The binder covers a surface of the UPF0102 protein GCM10007876_37230, from Litoribrevibacter, formed by one face of a helix, the loop and strand that follow it, and the end of the chain.

Target sequence: MKQHPRTLKSTKAIGDQFEAYAKNFLIKQGIKLLSSNFYAKSGEIDLIGKDGDILIFFEVRARSNIKHGRPEETVTPKKQMRIRRTASKFLQTNSKYQNTLCRFDVISIIYTDKDQTINWIKNAF

The binder is a nanobody, numbered sequentially along its chain, and it starts as: EVQLVESGGGLVQAGGSLRLSCVASGITVSKSQLAWYRQPPGNERDWVATINRVGTLYADSVKGRFTVSRDNAKNTLYLQMNSLEPEDTATYYCWDFFGDIWGQGTLVTVSS

The predicted pose of the binder on its target:
Amino acid sequence: MKQHPRTLKSTKAIGDQFEAYAKNFLIKQGIKLLSSNFYAKSGEIDLIGKDGDILIFFEVRARSNIKHGRPEETVTPKKQMRIRRTASKFLQTNSKYQNTLCRFDVISIIYTDKDQTINWIKNAF
Amino acid sequence: EVQLVESGGGLVQAGGSLRLSCVASGITVSKSQLAWYRQPPGNERDWVATINRVGTLYADSVKGRFTVSRDNAKNTLYLQMNSLEPEDTATYYCWDFFGDIWGQGTLVTVSS
């Protein structure tokens, strides 16, 4: 899916578009999506899915491919802590997954005026 | 109250072996999802392995060398580390997924 620059009007609209792009990518990769935008007091998880018997908590990040001033792709330690705590809350409220092996992945999207590139970083933290 | 206490760290020569222990209280190890993480000096904390009732997962960097196991009678999680390399030098932590509880860590130093 290609994005025309004029369709990216607000921060929220841009985030929603990249989350949708990540969802579609993961479905094509065989991931069964379970939840989007899971919220708890500790934070938010962008996407939750299963790859076979493994439960995966996804952080979706998007950045423009502007060479100078590009934000770091890595999830900060503070953000990692919030995601881990929120994943724990998800398991506490969804007891059917308590025996499911879990991992944390990052979906990194780099976009230009013409194109989008996904990098799926498995076991990112 | 959940508590996790790691032990068994120390200095070991490359090629050697070491077994780490994580003694748990306030949870039942056999019914929990637990993980080992490590933090190399000056670096971020990296995932090593996860275990629950149904299986285990290992980071690619440790597959074939590290093994996670449990002793249910002692309520203890183990990390058996074989064929150690200097790159395995780190503080090792156990983590309780359900409670989001970390131990204080045990230092492993692998010398060449």
């Amino acid at each position: 899916m290609k994005q025309h620059p004029r369709t990216l009007k607000s921060t929220k609209a841009i985030g929603d578009q990249f989350e949708a792009y990540a969802k579609n990518f993961l479905i094509k990769q065989g991931i069964k999506l379970l939840s989007s935008n899971f919220y708890a007091k500790s934070g938010e998880i962008d996407l939750i899915g299963k790859d076979g018997d493994i439960l995966i908590f996804f952080e979706v990040r998007a950045r423009s491919n502007i060479k100078h001033g590009r934000p770091e792709e890595t999830v900060t330690p503070k953000k990692q802590m919030r995601i881990r705590r929120t994943a724990s809350k998800f398991l506490q409220t969804n007891s059917k997954y308590q025996n499911t092996l879990c991992r944390f992945d990052v979906i990194s999207i780099i976009y230009t005026d013409k194109d989008q590139t996904i990098n799926w970083i498995k076991n990112a933290f | 109250e959940v508590q996790l206490v790691e032990s068994g760290g120390g200095l070991v020569q490359a090629g050697g072996s070491l077994r780490l222990s994580c003694v748990a209280s306030g949870i039942t190890v056999s019914k929990s999802q637990l993980a080992w993480y490590r933090q190399p000096p000056g670096n971020e904390r990296d995932w090593v392995a996860t275990i629950n009732r149904v299986g285990t997962l290992y980071a690619d960097s440790v597959k074939g060398r590290f093994t996670v196991s449990r002793d249910n009678a002692k309520n203890t999680l183990y990390l058996q580390m074989n064929s150690l390399e200097p790159e395995d030098t780190a503080t090792y932590y156990c983590w309780d997924f359900f409670g989001d509880i970390w131990g204080q860590g045990t230092l492993v130093t692998v010398s060449s």

All structures and effects on binding here are computed, and none is measured.

## R53K/F97M

Is the R53K/F97M variant predicted to be better, worse or tied? Better, and both mutations are kept. In CDR2, Lys53 only grazes target Asn99, as arginine did. In CDR3, Met97 retains phenylalanine's packing on target Leu91, Cys102 and Phe104, trades Ala87 for Phe57, and adds a backbone hydrogen bond to Ser88. Flexible methionine may fit this hydrophobic patch more easily, though neither mutation is tried alone.

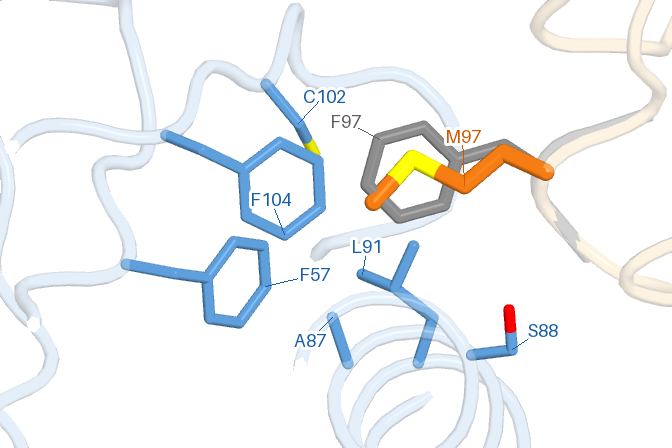
F97M among target Phe57, Ser88, Leu91, Cys102 and Phe104, with the old side chain gray, the new one orange and the target blue. Each close-up shows one of several predicted models, with close polar atoms joined by dashes; the text counts only contacts that most of the models share.

## T50I/L57V

Does T50I/L57V improve predicted binding, or is it a liability? It is a serious liability. In CDR2, Ile50 packs on target Leu101, which threonine hardly reached, and Val57 maintains leucine's contact with that residue. The added packing leaves the decline unexplained.

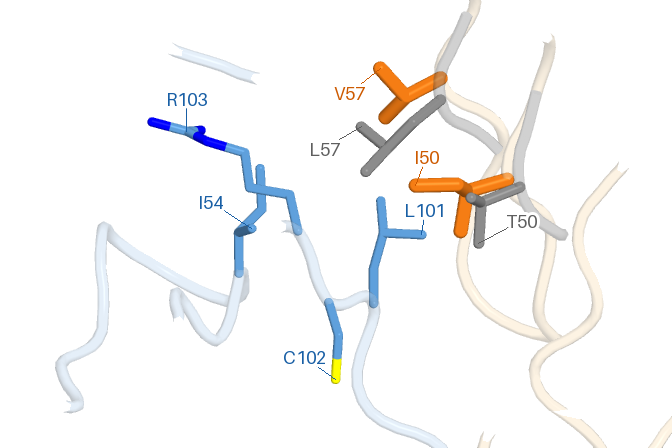
T50I and L57V near target Ile54, Leu101, Cys102 and Arg103.

## F98Q

Does F98Q reduce the binder's modelled affinity? No, it seems to increase, and the mutation is kept. This CDR3 position gives up its packing on target Leu91 and Gln98, while its backbone still hydrogen-bonds to target Gln92. The glutamine-rich surroundings may suit a polar side chain better than an aromatic ring.

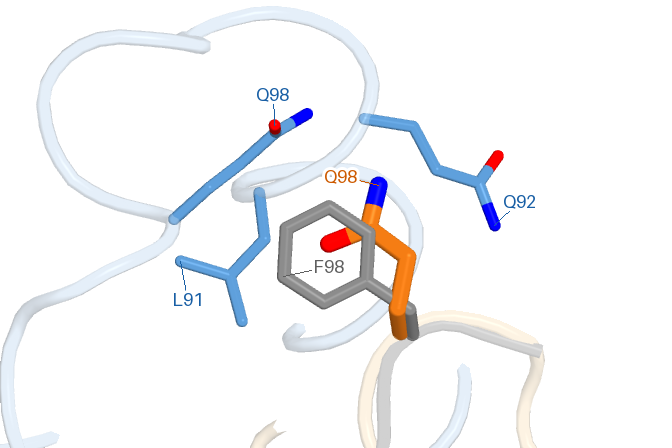
F98Q beside target Leu91, Gln92 and Gln98.

## G55R/Q98F

How does G55R/Q98F rank in the predictions? Worse than the best design so far. Where glycine made little contact, CDR2's Arg55 forms a salt bridge with target Asp53 and packs on Ile54 and Leu101. The restored Phe98 packs on target Leu91, Gln92 and Gln98. The decline fits the earlier preference for glutamine, but Arg55 may share the blame.

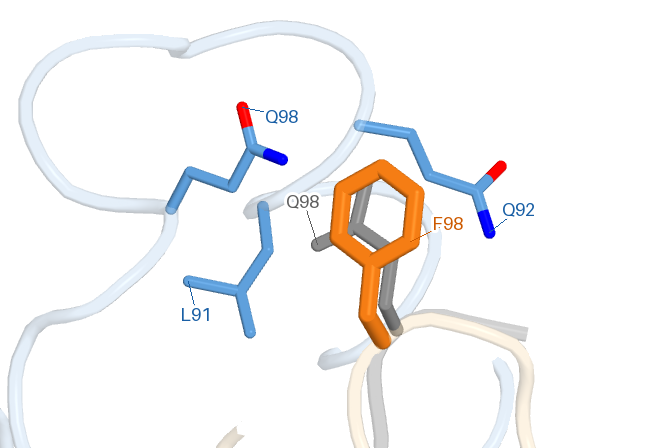
Q98F beside target Leu91, Gln92 and Gln98.

## K31T

Is K31T expected to help binding or hurt it? Neither; it is about neutral and is not kept. Both lysine and threonine at this CDR1 position barely reach target Asn99, so there is probably little to gain or lose.

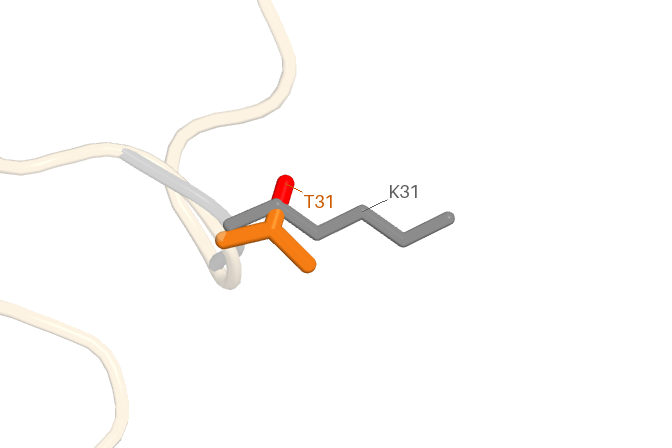
K31T, with no target residue close enough to be drawn.

## Q33Y/V54T

Does Q33Y/V54T lower the computed affinity? Yes, sharply. In CDR1, Gln33 hydrogen-bonds to the backbone of target Thr100 and Cys102 and packs on Leu101 and Cys102. Tyr33 retains all but the Thr100 bond, while CDR2's Thr54 gains a bond to target Asn99's backbone that valine lacked. Glutamine's slender amide may suit this stretch better than a ring, though the two effects cannot be separated.

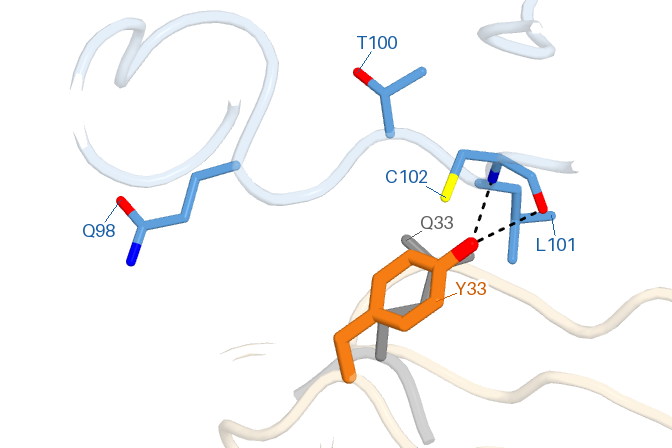
Q33Y beside target Gln98, Thr100, Leu101 and Cys102.

## N52I/G55T

Does N52I/G55T come out ahead, behind or level in the model? Far behind, with no reliable placement on the target. Binder Asn52 had hydrogen-bonded to target Asn99's backbone and packed on Leu101. Isoleucine's side chain cannot make that bond, and replacing Gly55 may also strain the CDR2 turn.

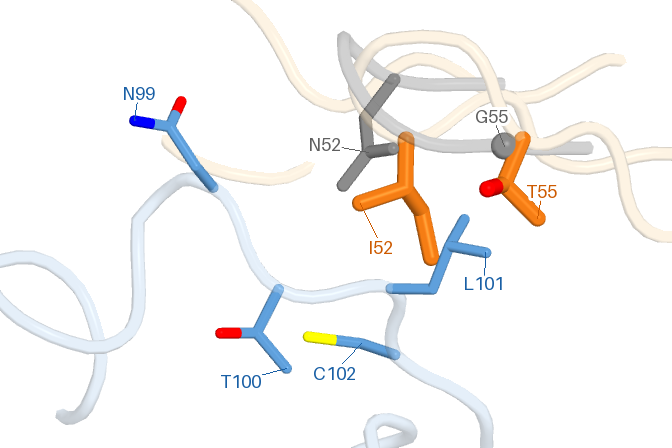
N52I and G55T, laid onto the earlier design's pose, near target Asn99, Thr100, Leu101 and Cys102.

## W95E/Q98L

Is W95E/Q98L a predicted asset or a liability? A severe liability, leaving the binding position uncertain. CDR3's Trp95 had packed on target Arg84 and Phe104, and small, charged glutamate is probably a poor substitute for that broad ring. Leu98 also removes the polar side chain near target Gln92.

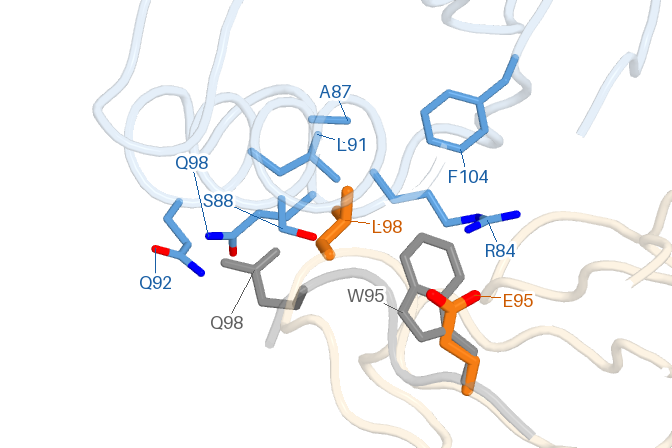
W95E and Q98L, laid onto the earlier design's pose, near target Arg84, Leu91, Gln92 and Phe104.

## Q33E/W95L

Does Q33E/W95L weaken predicted affinity? Yes, greatly, and no convincing complex emerges. Leu95 is hydrophobic but offers target Arg84 and Phe104 less surface than tryptophan. Glu33 loses the amide that can donate hydrogen bonds to the target backbone. Either change could be responsible.

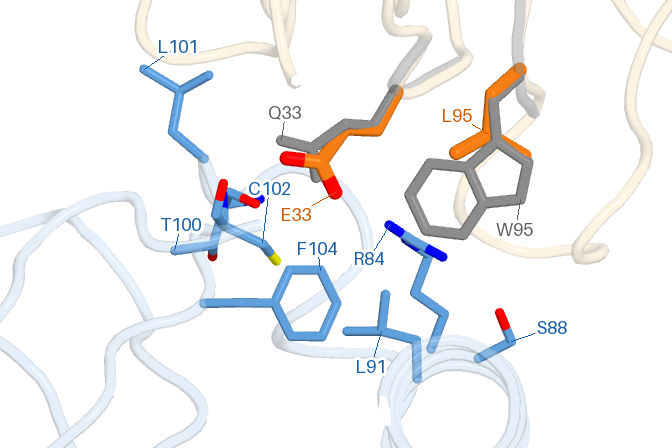
Q33E and W95L, laid onto the earlier design's pose, near target Arg84, Thr100, Cys102 and Phe104.

## K53N/D100T

Better, worse or a tie: what is predicted for K53N/D100T? Much worse. Asn53, like lysine, only brushes target Asn99. In CDR3, binder Thr100 packs on target Arg84 and Arg85 but loses aspartate's salt bridge to Arg85, a plausible cause. Binder Gln33 and Met97 each lose a hydrogen bond too.

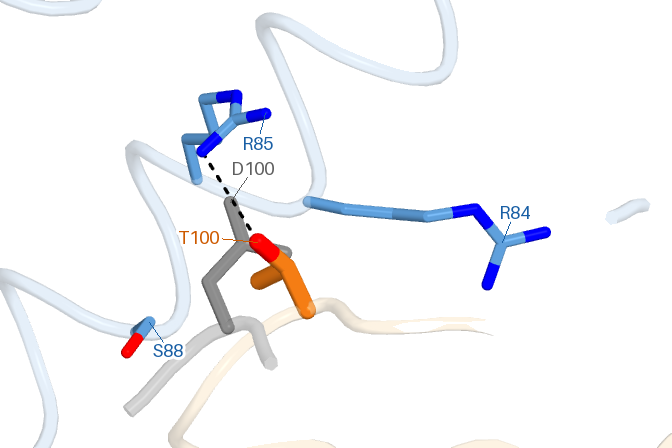
D100T beside target Arg84, Arg85 and Ser88.

## V54S/Q98R

Does V54S/Q98R improve modelled binding or set it back? It improves it, and both mutations join the best design so far. Ser54 hydrogen-bonds to the backbone of target Asn99, which valine merely skimmed, and binder Lys53 now packs on that residue. Arg98 retains the backbone bond to target Gln92, packs against it and adds a hydrogen bond to Leu91's backbone. Both new side chains seem suited to exposed backbone groups, though their shares of the gain are unknown.

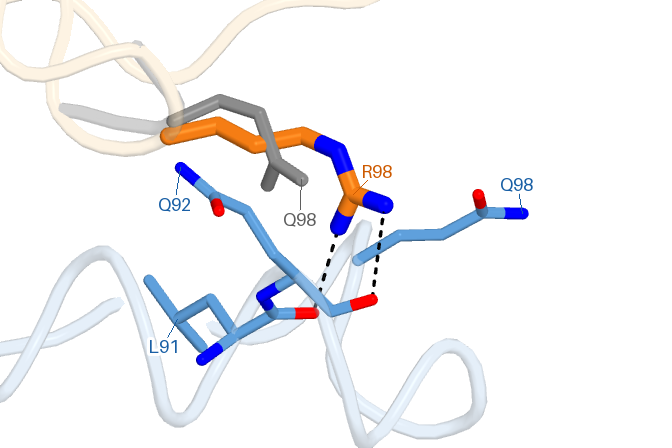
Q98R beside target Leu91, Gln92 and Gln98.

## T50N/L57I

Is T50N/L57I expected to reduce affinity? Yes, by a wide margin. Asn50 gains a hydrogen bond to target Cys102's backbone, but Ile57 only grazes target Leu101, where leucine packed. Branching close to the backbone may fit position 57 poorly, as valine also suggested, but both variants changed Thr50 too.

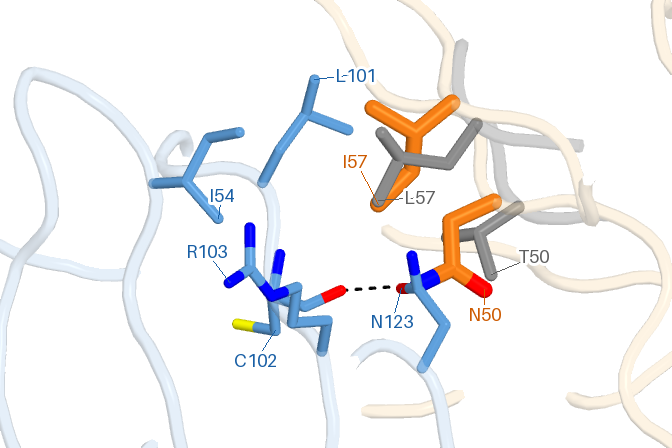
T50N and L57I near target Ile54, Leu101, Cys102, Arg103 and Asn123.

## T50F/G55S

Where do the predictions place T50F/G55S? Far below the best design so far. Phe50 packs on target Leu101 and Cys102, and Ser55 on Leu101, where the old residues scarcely touched. Binder Gln33, however, leaves both and shifts toward target Tyr97, Gln98 and Asn99. The bulky ring may be crowding it out.

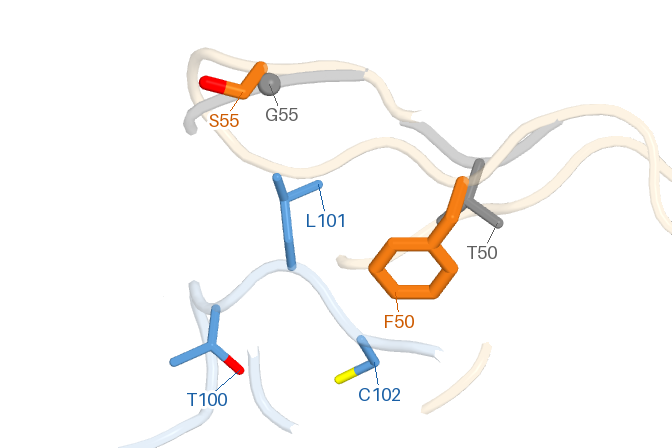
T50F and G55S near target Thr100, Leu101 and Cys102.

## Q33E/S54I

Does Q33E/S54I benefit computed binding, or harm it? It harms it badly, and the model finds no dependable pose. Glu33 cannot donate hydrogen bonds to target Thr100 and Cys102 as glutamine could, and Ile54 lacks serine's hydroxyl for target Asn99. The loop probably loses several anchors at once.

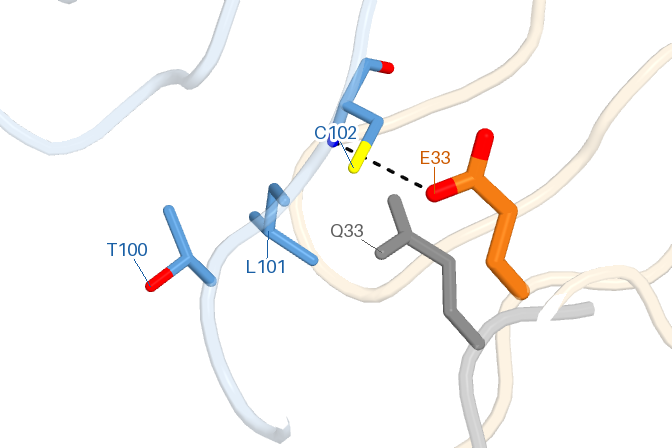
Q33E beside target Thr100, Leu101 and Cys102.

## S54G/L57Q

Does predicted affinity fall with S54G/L57Q? Yes, steeply. Gly54 loses the hydrogen bond to target Asn99, binder Lys53 stops packing there, and Gln33 loses its bond to target Thr100. Gln57 still packs on target Leu101, but a polar side chain is probably a poorer partner for it than leucine.

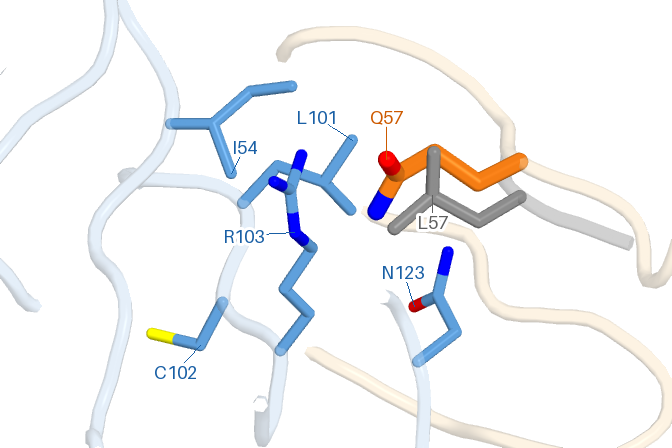
L57Q near target Ile54, Leu101, Cys102, Arg103 and Asn123.

## D100E

Is D100E modelled as a gain, a loss or a draw? A large loss. Binder Glu100 packs on target Arg84 and Arg85, but the salt bridge to Arg85 disappears, as does Gln33's bond to target Thr100. The charge is unchanged, so aspartate's shorter reach seems to matter.

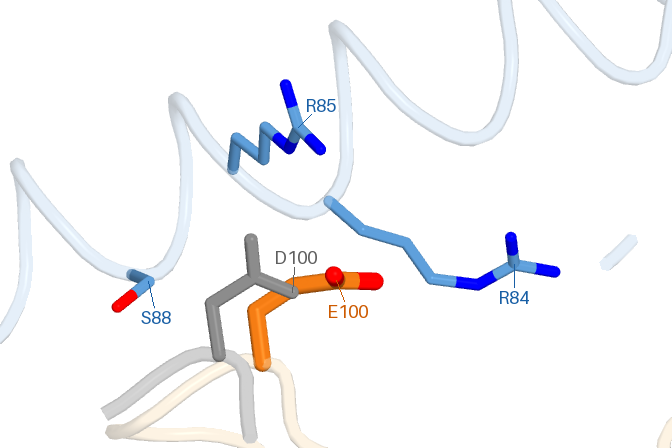
D100E beside target Arg84, Arg85 and Ser88.

## L57E/D100L

Does L57E/D100L aid predicted binding, or count against it? It counts heavily against it, with no trustworthy docking. Glu57 puts a charge where leucine packed on target Leu101, and binder Leu100 cannot form a salt bridge with target Arg85. Both are likely mismatches.

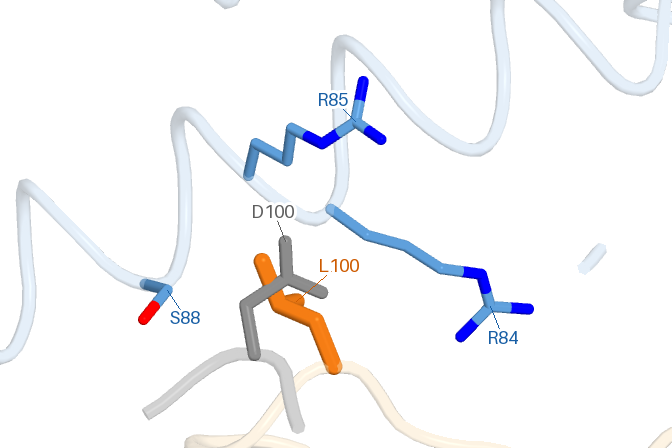
D100L beside target Arg84, Arg85 and Ser88.

## G99N

Does G99N cost the binder any computed affinity? No, it seems steady, and the mutation is not kept. At this CDR3 position, asparagine makes only glancing contact with target Gln92, as glycine did. Binder Met97 regains packing on target Phe57, without evident benefit.

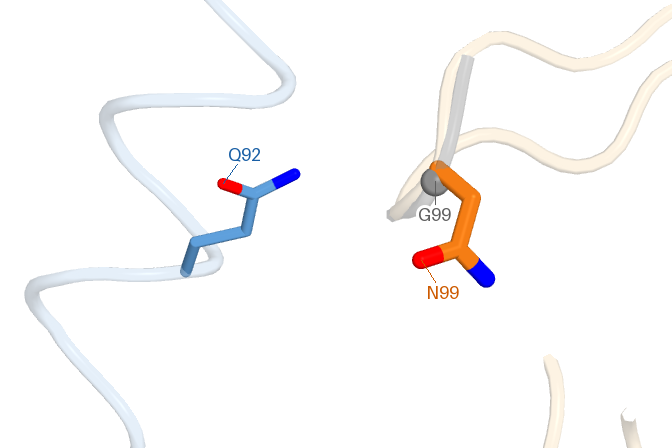
G99N beside target Gln92.

## What the target wants

The best design overall carries R53K/V54S/F97M/F98R and is predicted to bind far better than the start, with a confidently modelled interface.

Final sequence: EVQLVESGGGLVQAGGSLRLSCVASGITVSKSQLAWYRQPPGNERDWVATINKSGTLYADSVKGRFTVSRDNAKNTLYLQMNSLEPEDTATYYCWDMRGDIWGQGTLVTVSS

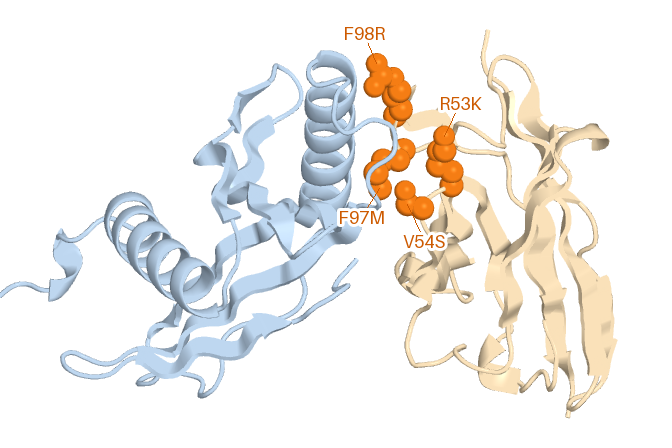
The whole final complex, with the target pale blue, the binder pale orange and the side chains that differ from the start as orange spheres.

Along the target's Asn99 to Cys102 stretch, the predictions favor compact hydrogen-bond donors, namely binder Gln33, Asn52 and Ser54, with Leu57 against target Leu101. Across the helix and strand, they favor binder Trp95 on target Arg84 and Phe104, and flexible Met97 on Leu91, Cys102 and Phe104. They also favor a long polar side chain such as Arg98 near target Leu91 and Gln92, and binder Asp100 opposite target Arg85. Binder framework residues Tyr37, Glu44, Trp47 and Trp102 add packing but were never varied.

The predictions argue against phenylalanine at binder position 98 and against even lengthening Asp100. Replacing binder Gln33, Thr50, Asn52, Gly55, Leu57 or Trp95 always came with a predicted loss, although only in paired mutations. Extra contacts alone are a poor guide, especially when they displace hydrogen bonds to the target's backbone.